Q: What is the target?

A: It is TsaE from Flavobacteriia, a protein of tRNA threonylcarbamoyladenosine biosynthesis, and the sequence may cover just one domain. The binder is a helical minibinder of 63 residues.

Q: These are the starting sequences.

Target: MKHIWHVQSMDQLRKVAIEFLDFFPIPKVFAFDGEMGAGKTTFITHLLQHLGIQEIEGSPTYSIINEYLNPSGIKIYHLDCYRITDKHEVLNLGLDELLDEKAYFFIEWAENIDFILPNDVIWVYIRNNDIDSIREISFQI

Binder: MSEEYREKARALVARYFREIGDDRSSREVAQEIAAEIGGLTGDDAVDLYIFILNLLRDERAAR

Which site is involved?

A: It takes in the target's K87, H88, L91, D96, E97, L99 and D100 in helices, with G94 and F115 through N119 in loops. Every structure and binding change here is computed, and none is confirmed by measurement.

Q: With D to L at position 43 and N to H at position 54, both in the binder's helix 3, is the mutant a poorer binder than the starting design?

A: Yes, it is predicted to be poorer. Neither design docks reliably, so contacts offer no explanation, and the two effects can't be separated. The starting design remains the parent, the best so far.

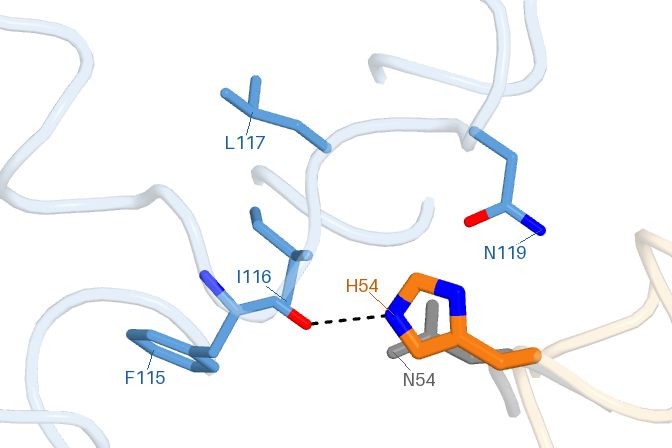
N to H at position 54 near the target's F115 and I116, with the old side chain gray, the new one orange and target residues blue. Each close-up shows one of several predicted models, with close polar atoms joined by dashes; the text follows the consensus of the predictions, so the two can differ.

Q: Could L to A at position 53, in helix 3, give a tighter hold?

A: No, the predicted hold is looser. Alanine removes most of a hydrophobic side chain, but without a dependable pose, what that side chain does is unclear.

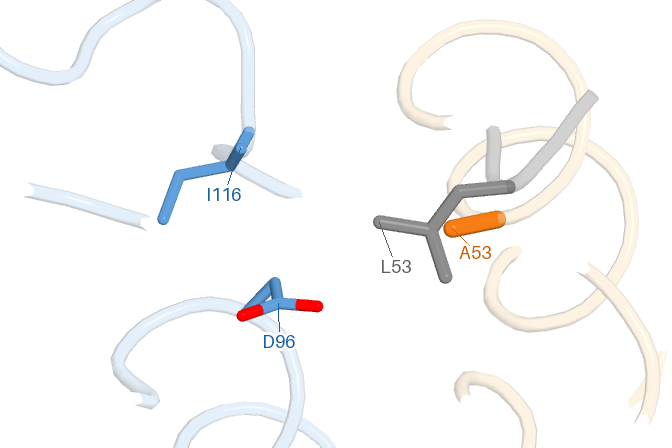
L to A at position 53, with the target's D96 and I116.

Q: Are D to A at position 47 and Y to K at position 49 likely to strengthen binding?

A: No, they probably weaken it. Helix 3 loses an acid and an aromatic ring and gains a positive charge. The docking stays uncertain, and neither mutation can be singled out.

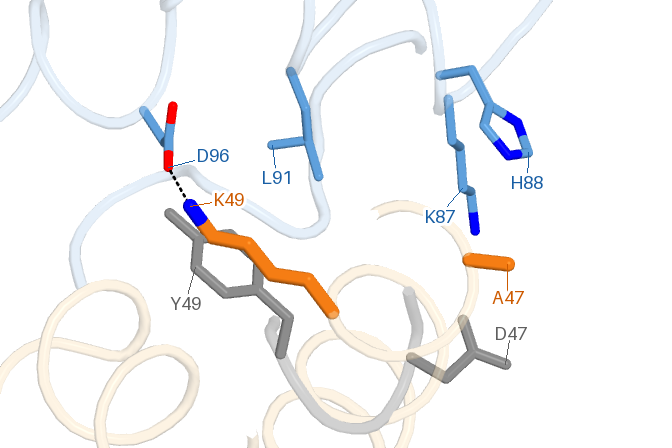
D to A at position 47 and Y to K at position 49, with the target's K87, H88, L91 and D96.

Q: In which direction does L to I at position 53 push binding?

A: Nowhere; predicted binding stays about level. Isoleucine keeps the bulk that alanine lacks, which may be why it is tolerated, though the pose is still unresolved. The parent is unchanged.

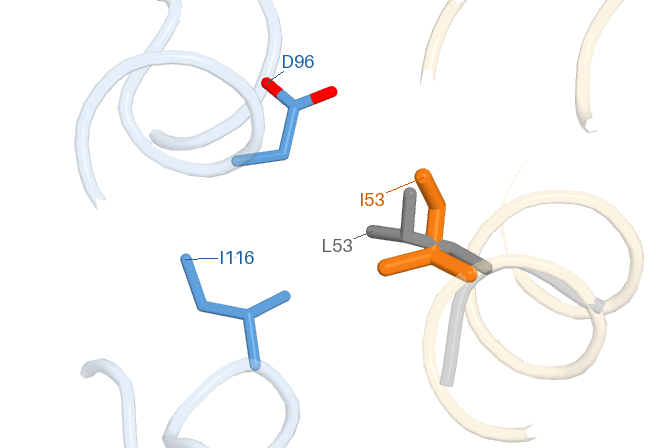
L to I at position 53, with the target's D96 and I116.

Q: Does S to N at position 26, in helix 2, make a poorer binder?

A: No, a better one in the prediction, and it becomes the parent. The complex now has a credible pose, with N26 hydrogen bonding to the target's D100. The amide reaches farther than serine's hydroxyl, which plausibly helps it meet that carboxylate.

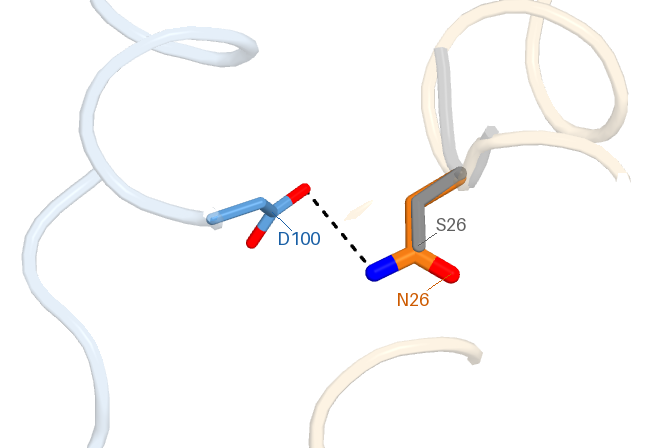
S to N at position 26, with the target's D100.

Q: Could S to E at position 25, in a loop, tighten the hold?

A: No, it is expected to loosen. S25 only grazes the target's E97, and with glutamate the pose becomes uncertain. Repulsion between the two acids is a reasonable inference.

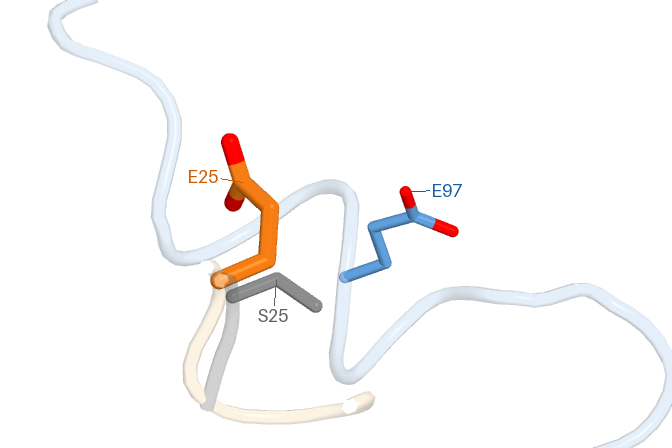
S to E at position 25, with the target's E97.

Q: Are N to M at position 54 and R to Y at position 57, in helix 3, likely to strengthen binding?

A: No, they probably weaken it greatly. In the parent, N54 hydrogen bonds to the target's F115 backbone, while R57 bonds to the backbones of D96 and I116 and forms a salt bridge with D100. The mutant has no reliable placement, perhaps because methionine can't donate a side-chain hydrogen bond and tyrosine lacks the charge.

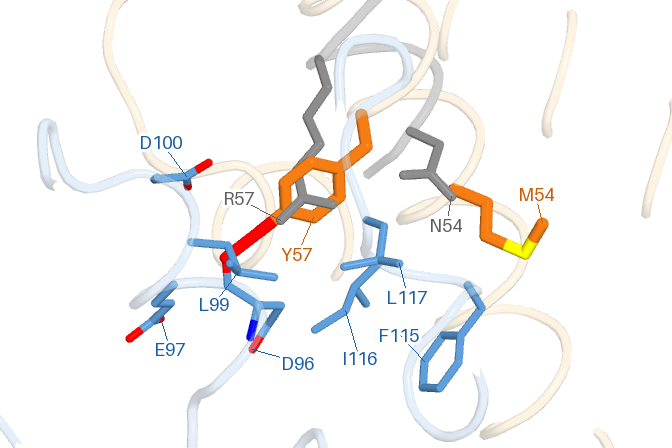
N to M at position 54 and R to Y at position 57, with target residues including D96, D100, F115 and I116.

Q: Which way does N to H at position 54 push binding on its own?

A: Upward, as modelled, and it is carried forward. Histidine keeps the bond to the F115 backbone and also rests against the target's I116, so its ring seems to add surface without sacrificing the polar link. Elsewhere, the binder's V46 gains contact with the target's L91, and the binder's I50 loses contact with K87. The earlier pairing with leucine at 43 may have suffered from the leucine, though that parent was different.

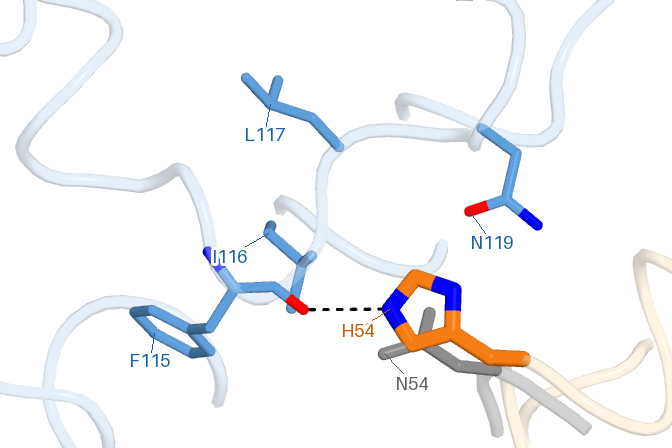
N to H at position 54, with the target's F115, I116, L117 and N119.

Q: Is the mutant with L to I at position 56, in helix 3, a poorer binder?

A: No, it is computed to be better and becomes the parent. Neither side chain keeps in contact with the target, so the interface doesn't explain the gain.

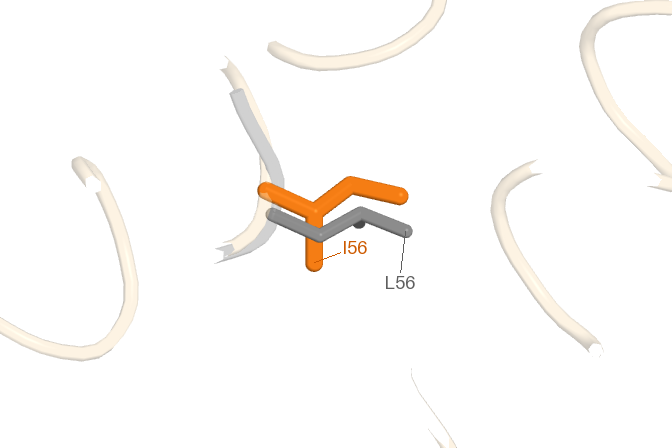
L to I at position 56, with no target residue near enough to draw.

Q: Could I to L at position 50 with L to R at position 53 give a tighter hold?

A: No, a far looser one is predicted. Like isoleucine, L50 lies against the target's F115. L53 only brushes D96 and D100, whereas R53 presses against D96, bonds to its backbone and forms a salt bridge with D100. The binder's R27 also gains a salt bridge with E97. However, R57 gives up the D96 backbone for contacts with L99 and P118. The new arginine may be competing with R57, but the change at 50 could also contribute.

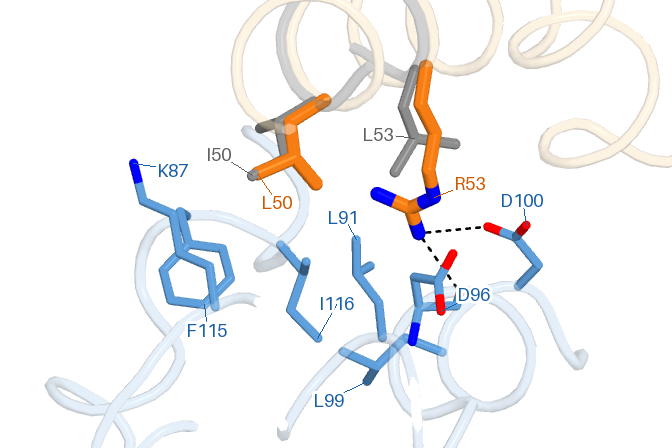
I to L at position 50 and L to R at position 53, with target residues including D96, D100 and F115.

Q: Are L to A at position 12, in helix 1, and A to V at position 34, in helix 2, likely to strengthen binding?

A: Yes, likely, and both are kept. Neither position holds a lasting target contact, and the binder's V46 even loses its contact with H88. An effect within the binder's own fold is possible, but the contacts don't explain the result or credit either mutation.

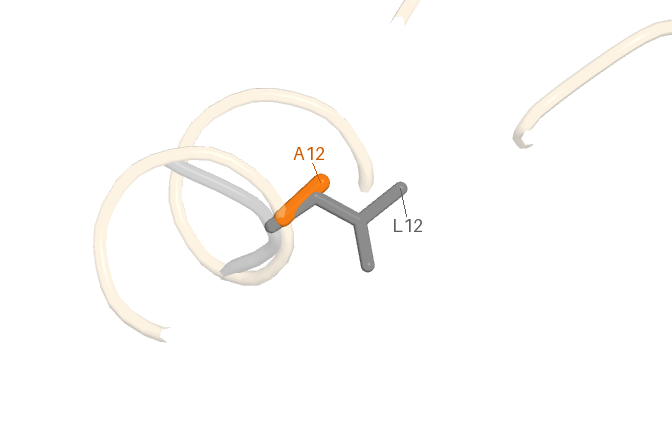
L to A at position 12, with no target residue within drawing range.

Q: In which direction do R to F at position 27, in helix 2, and R to I at position 57 push binding?

A: Steeply downward in the prediction. R27 bonds to the target's L91 backbone, forms a salt bridge with D96 and leans on E97. Replacing it along with R57 leaves no trustworthy pose. Hydrophobic side chains presumably can't satisfy this acidic patch, although each mutation's share is unknown.

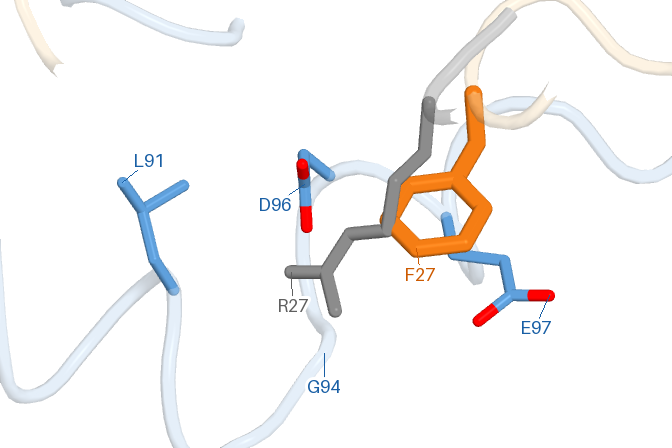
R to F at position 27, with the target's L91, G94, D96 and E97.

Q: Does R to K at position 57 make a poorer binder?

A: Yes, a much poorer one, as computed. Lysine keeps the bond to the I116 backbone but loses both the D96 backbone bond and the D100 salt bridge, while the binder's V46 regains H88. Charge alone appears insufficient: arginine's broad guanidinium group can engage several partners at once.

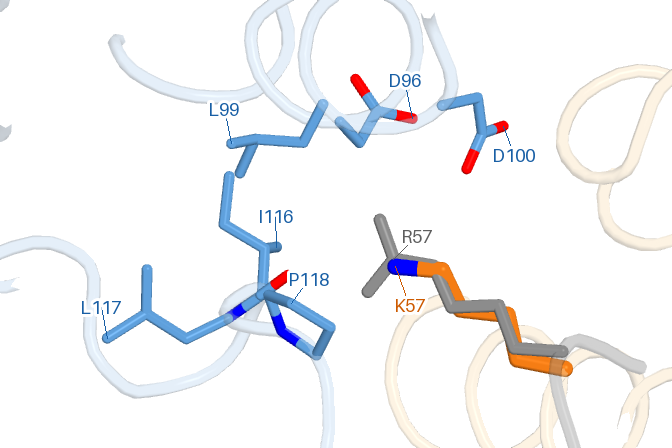
R to K at position 57, with target residues including D96, D100 and I116.

Q: Could E to A at position 28, in helix 2, tighten the hold?

A: No, the predicted hold stays similar, in keeping with neither residue making a stable target contact. The parent keeps E28.

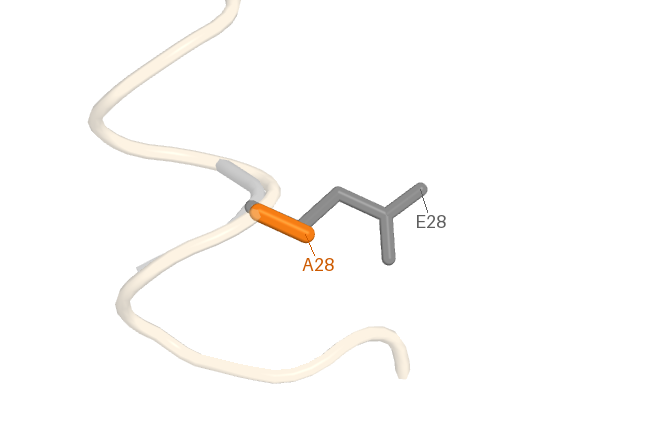
E to A at position 28, with no target residue close enough to show.

Q: Are D to F at position 43 and I to V at position 50 likely to strengthen binding?

A: No, they probably weaken it sharply. D43 hydrogen bonds to the target's H88, whereas phenylalanine merely lies against it. In this parent I50 touches both K87 and F115, and the shorter valine reaches only F115. Either loss could matter.

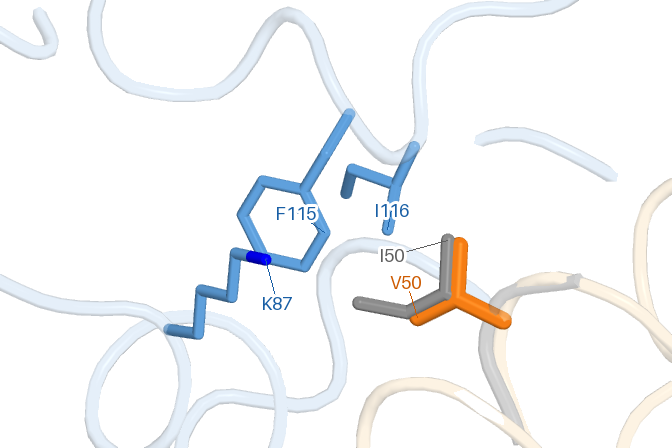
I to V at position 50, with the target's K87, F115 and I116.

Q: Which way does H to V at position 54 push binding?

A: Far downward, as modelled. Valine loses the F115 backbone bond and the I116 contact, and only skims F115. The binder's R57 also loses the D96 backbone and meets P118, while V46 shifts from K87 to H88. Position 54 seems to need a hydrogen-bonding side chain, as asparagine and histidine both are.

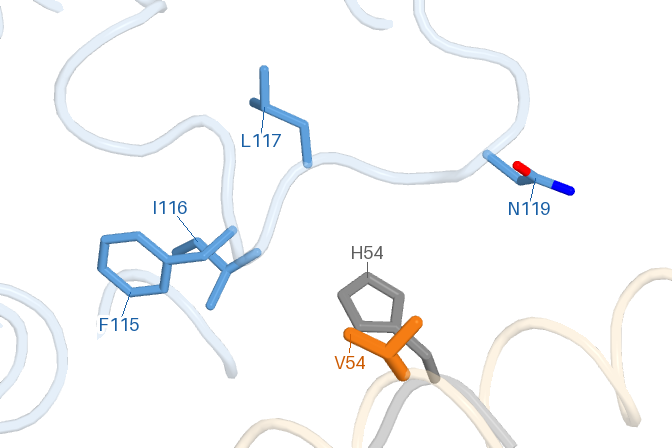
H to V at position 54, with the target's F115, I116, L117 and N119.

Q: Is the mutant with I to N at position 50 a poorer binder?

A: Yes, it is predicted to be far poorer and no longer docks convincingly. Isoleucine fits against the target's K87 and the ring of F115, and a polar amide is probably ill suited to that largely nonpolar contact.

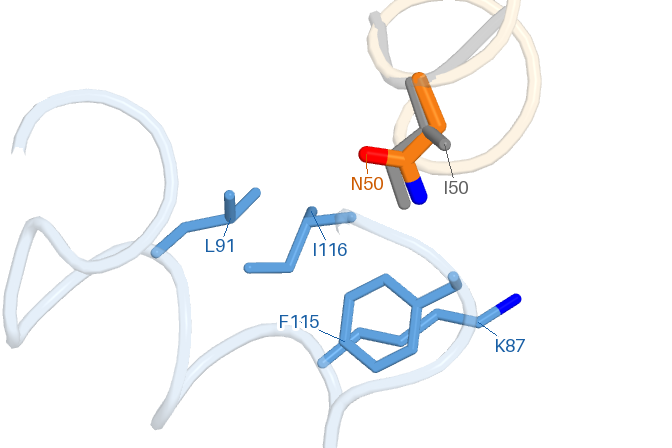
I to N at position 50, laid onto the parent's pose, with the target's K87, L91, F115 and I116.

Q: Could G to E at position 42, in a loop, with R to S at position 57 give a tighter hold?

A: No, the expected hold is much looser, and the pose is uncertain. G42 has only a glancing contact with the target's H88, while serine is too short to replace R57's links to D96, I116 and D100. The lysine mutant suggests that losing arginine could suffice, leaving the glutamate's effect unknown.

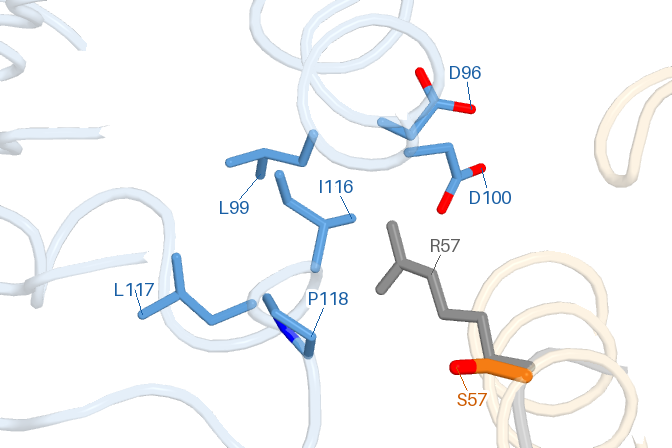
R to S at position 57, laid onto the parent's pose, with target residues including D96, D100 and I116.

Q: Are M to P at position 1, at the binder's N-terminus, and E to A at position 28 likely to strengthen binding?

A: Yes, likely, and both are retained. Alanine at 28 is about neutral alone on the same parent, which points to the proline or the combination. Neither position stays in touch with the target, so contacts give no reason.

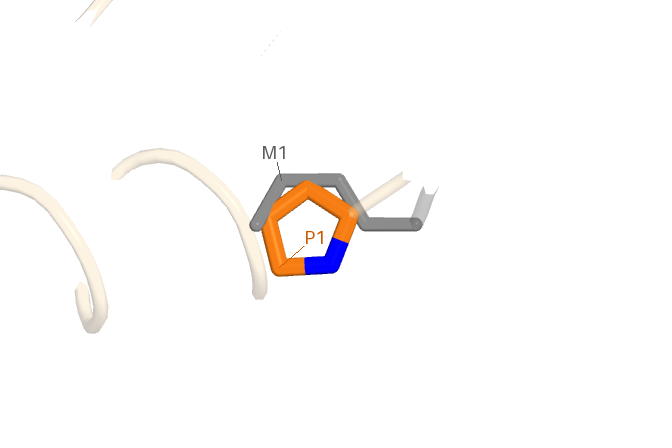
M to P at position 1, with no target residue near enough to draw.

Q: Which design is best overall?

A: This latest mutant, which has a confidently modelled interface and is predicted to bind far better than the start. It carries P1, A12, N26, A28, V34, H54 and I56.

Its sequence is: PSEEYREKARAAVARYFREIGDDRSNRAVAQEIVAEIGGLTGDDAVDLYIFILHLIRDERAAR

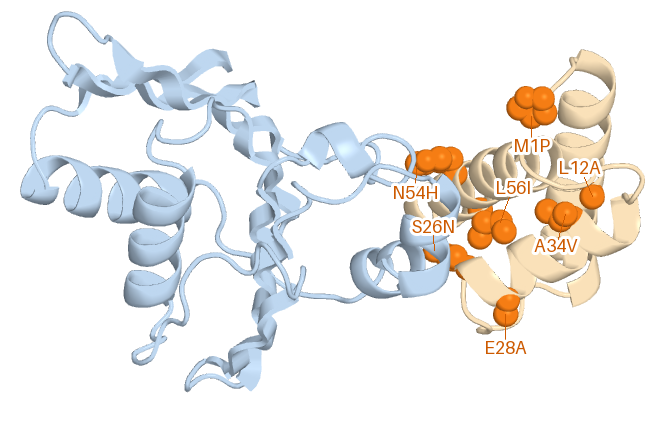
The whole final complex, with the target pale blue, the binder pale orange and side chains that differ from the start as orange spheres.

Q: What does this target want from a binder?

A: The predictions favor basic and polar groups from helices 2 and 3 at the target's acidic patch. Arginine at 57 ties together D100 and the D96 and I116 backbones, and asparagine at 26 bonds to D100. Arginine at 27 engages L91, D96 and E97, though it is never changed alone. Beside the target's F115, they favor hydrophobic isoleucine at 50 and histidine at 54, which both hydrogen bonds and packs.

Other binder residues complete the modelled interface, with less evidence for each: D43 bonds to H88, V46 and D47 meet K87, Y49 touches L91 and bonds to D96, and D58 bonds to N119.

The predictions disfavor replacing R57, even with lysine, as well as an acid at 25, asparagine at 50 and valine at 54. They also caution against alanine at 53, or arginine there together with leucine at 50, where additional contacts come with much weaker predicted binding.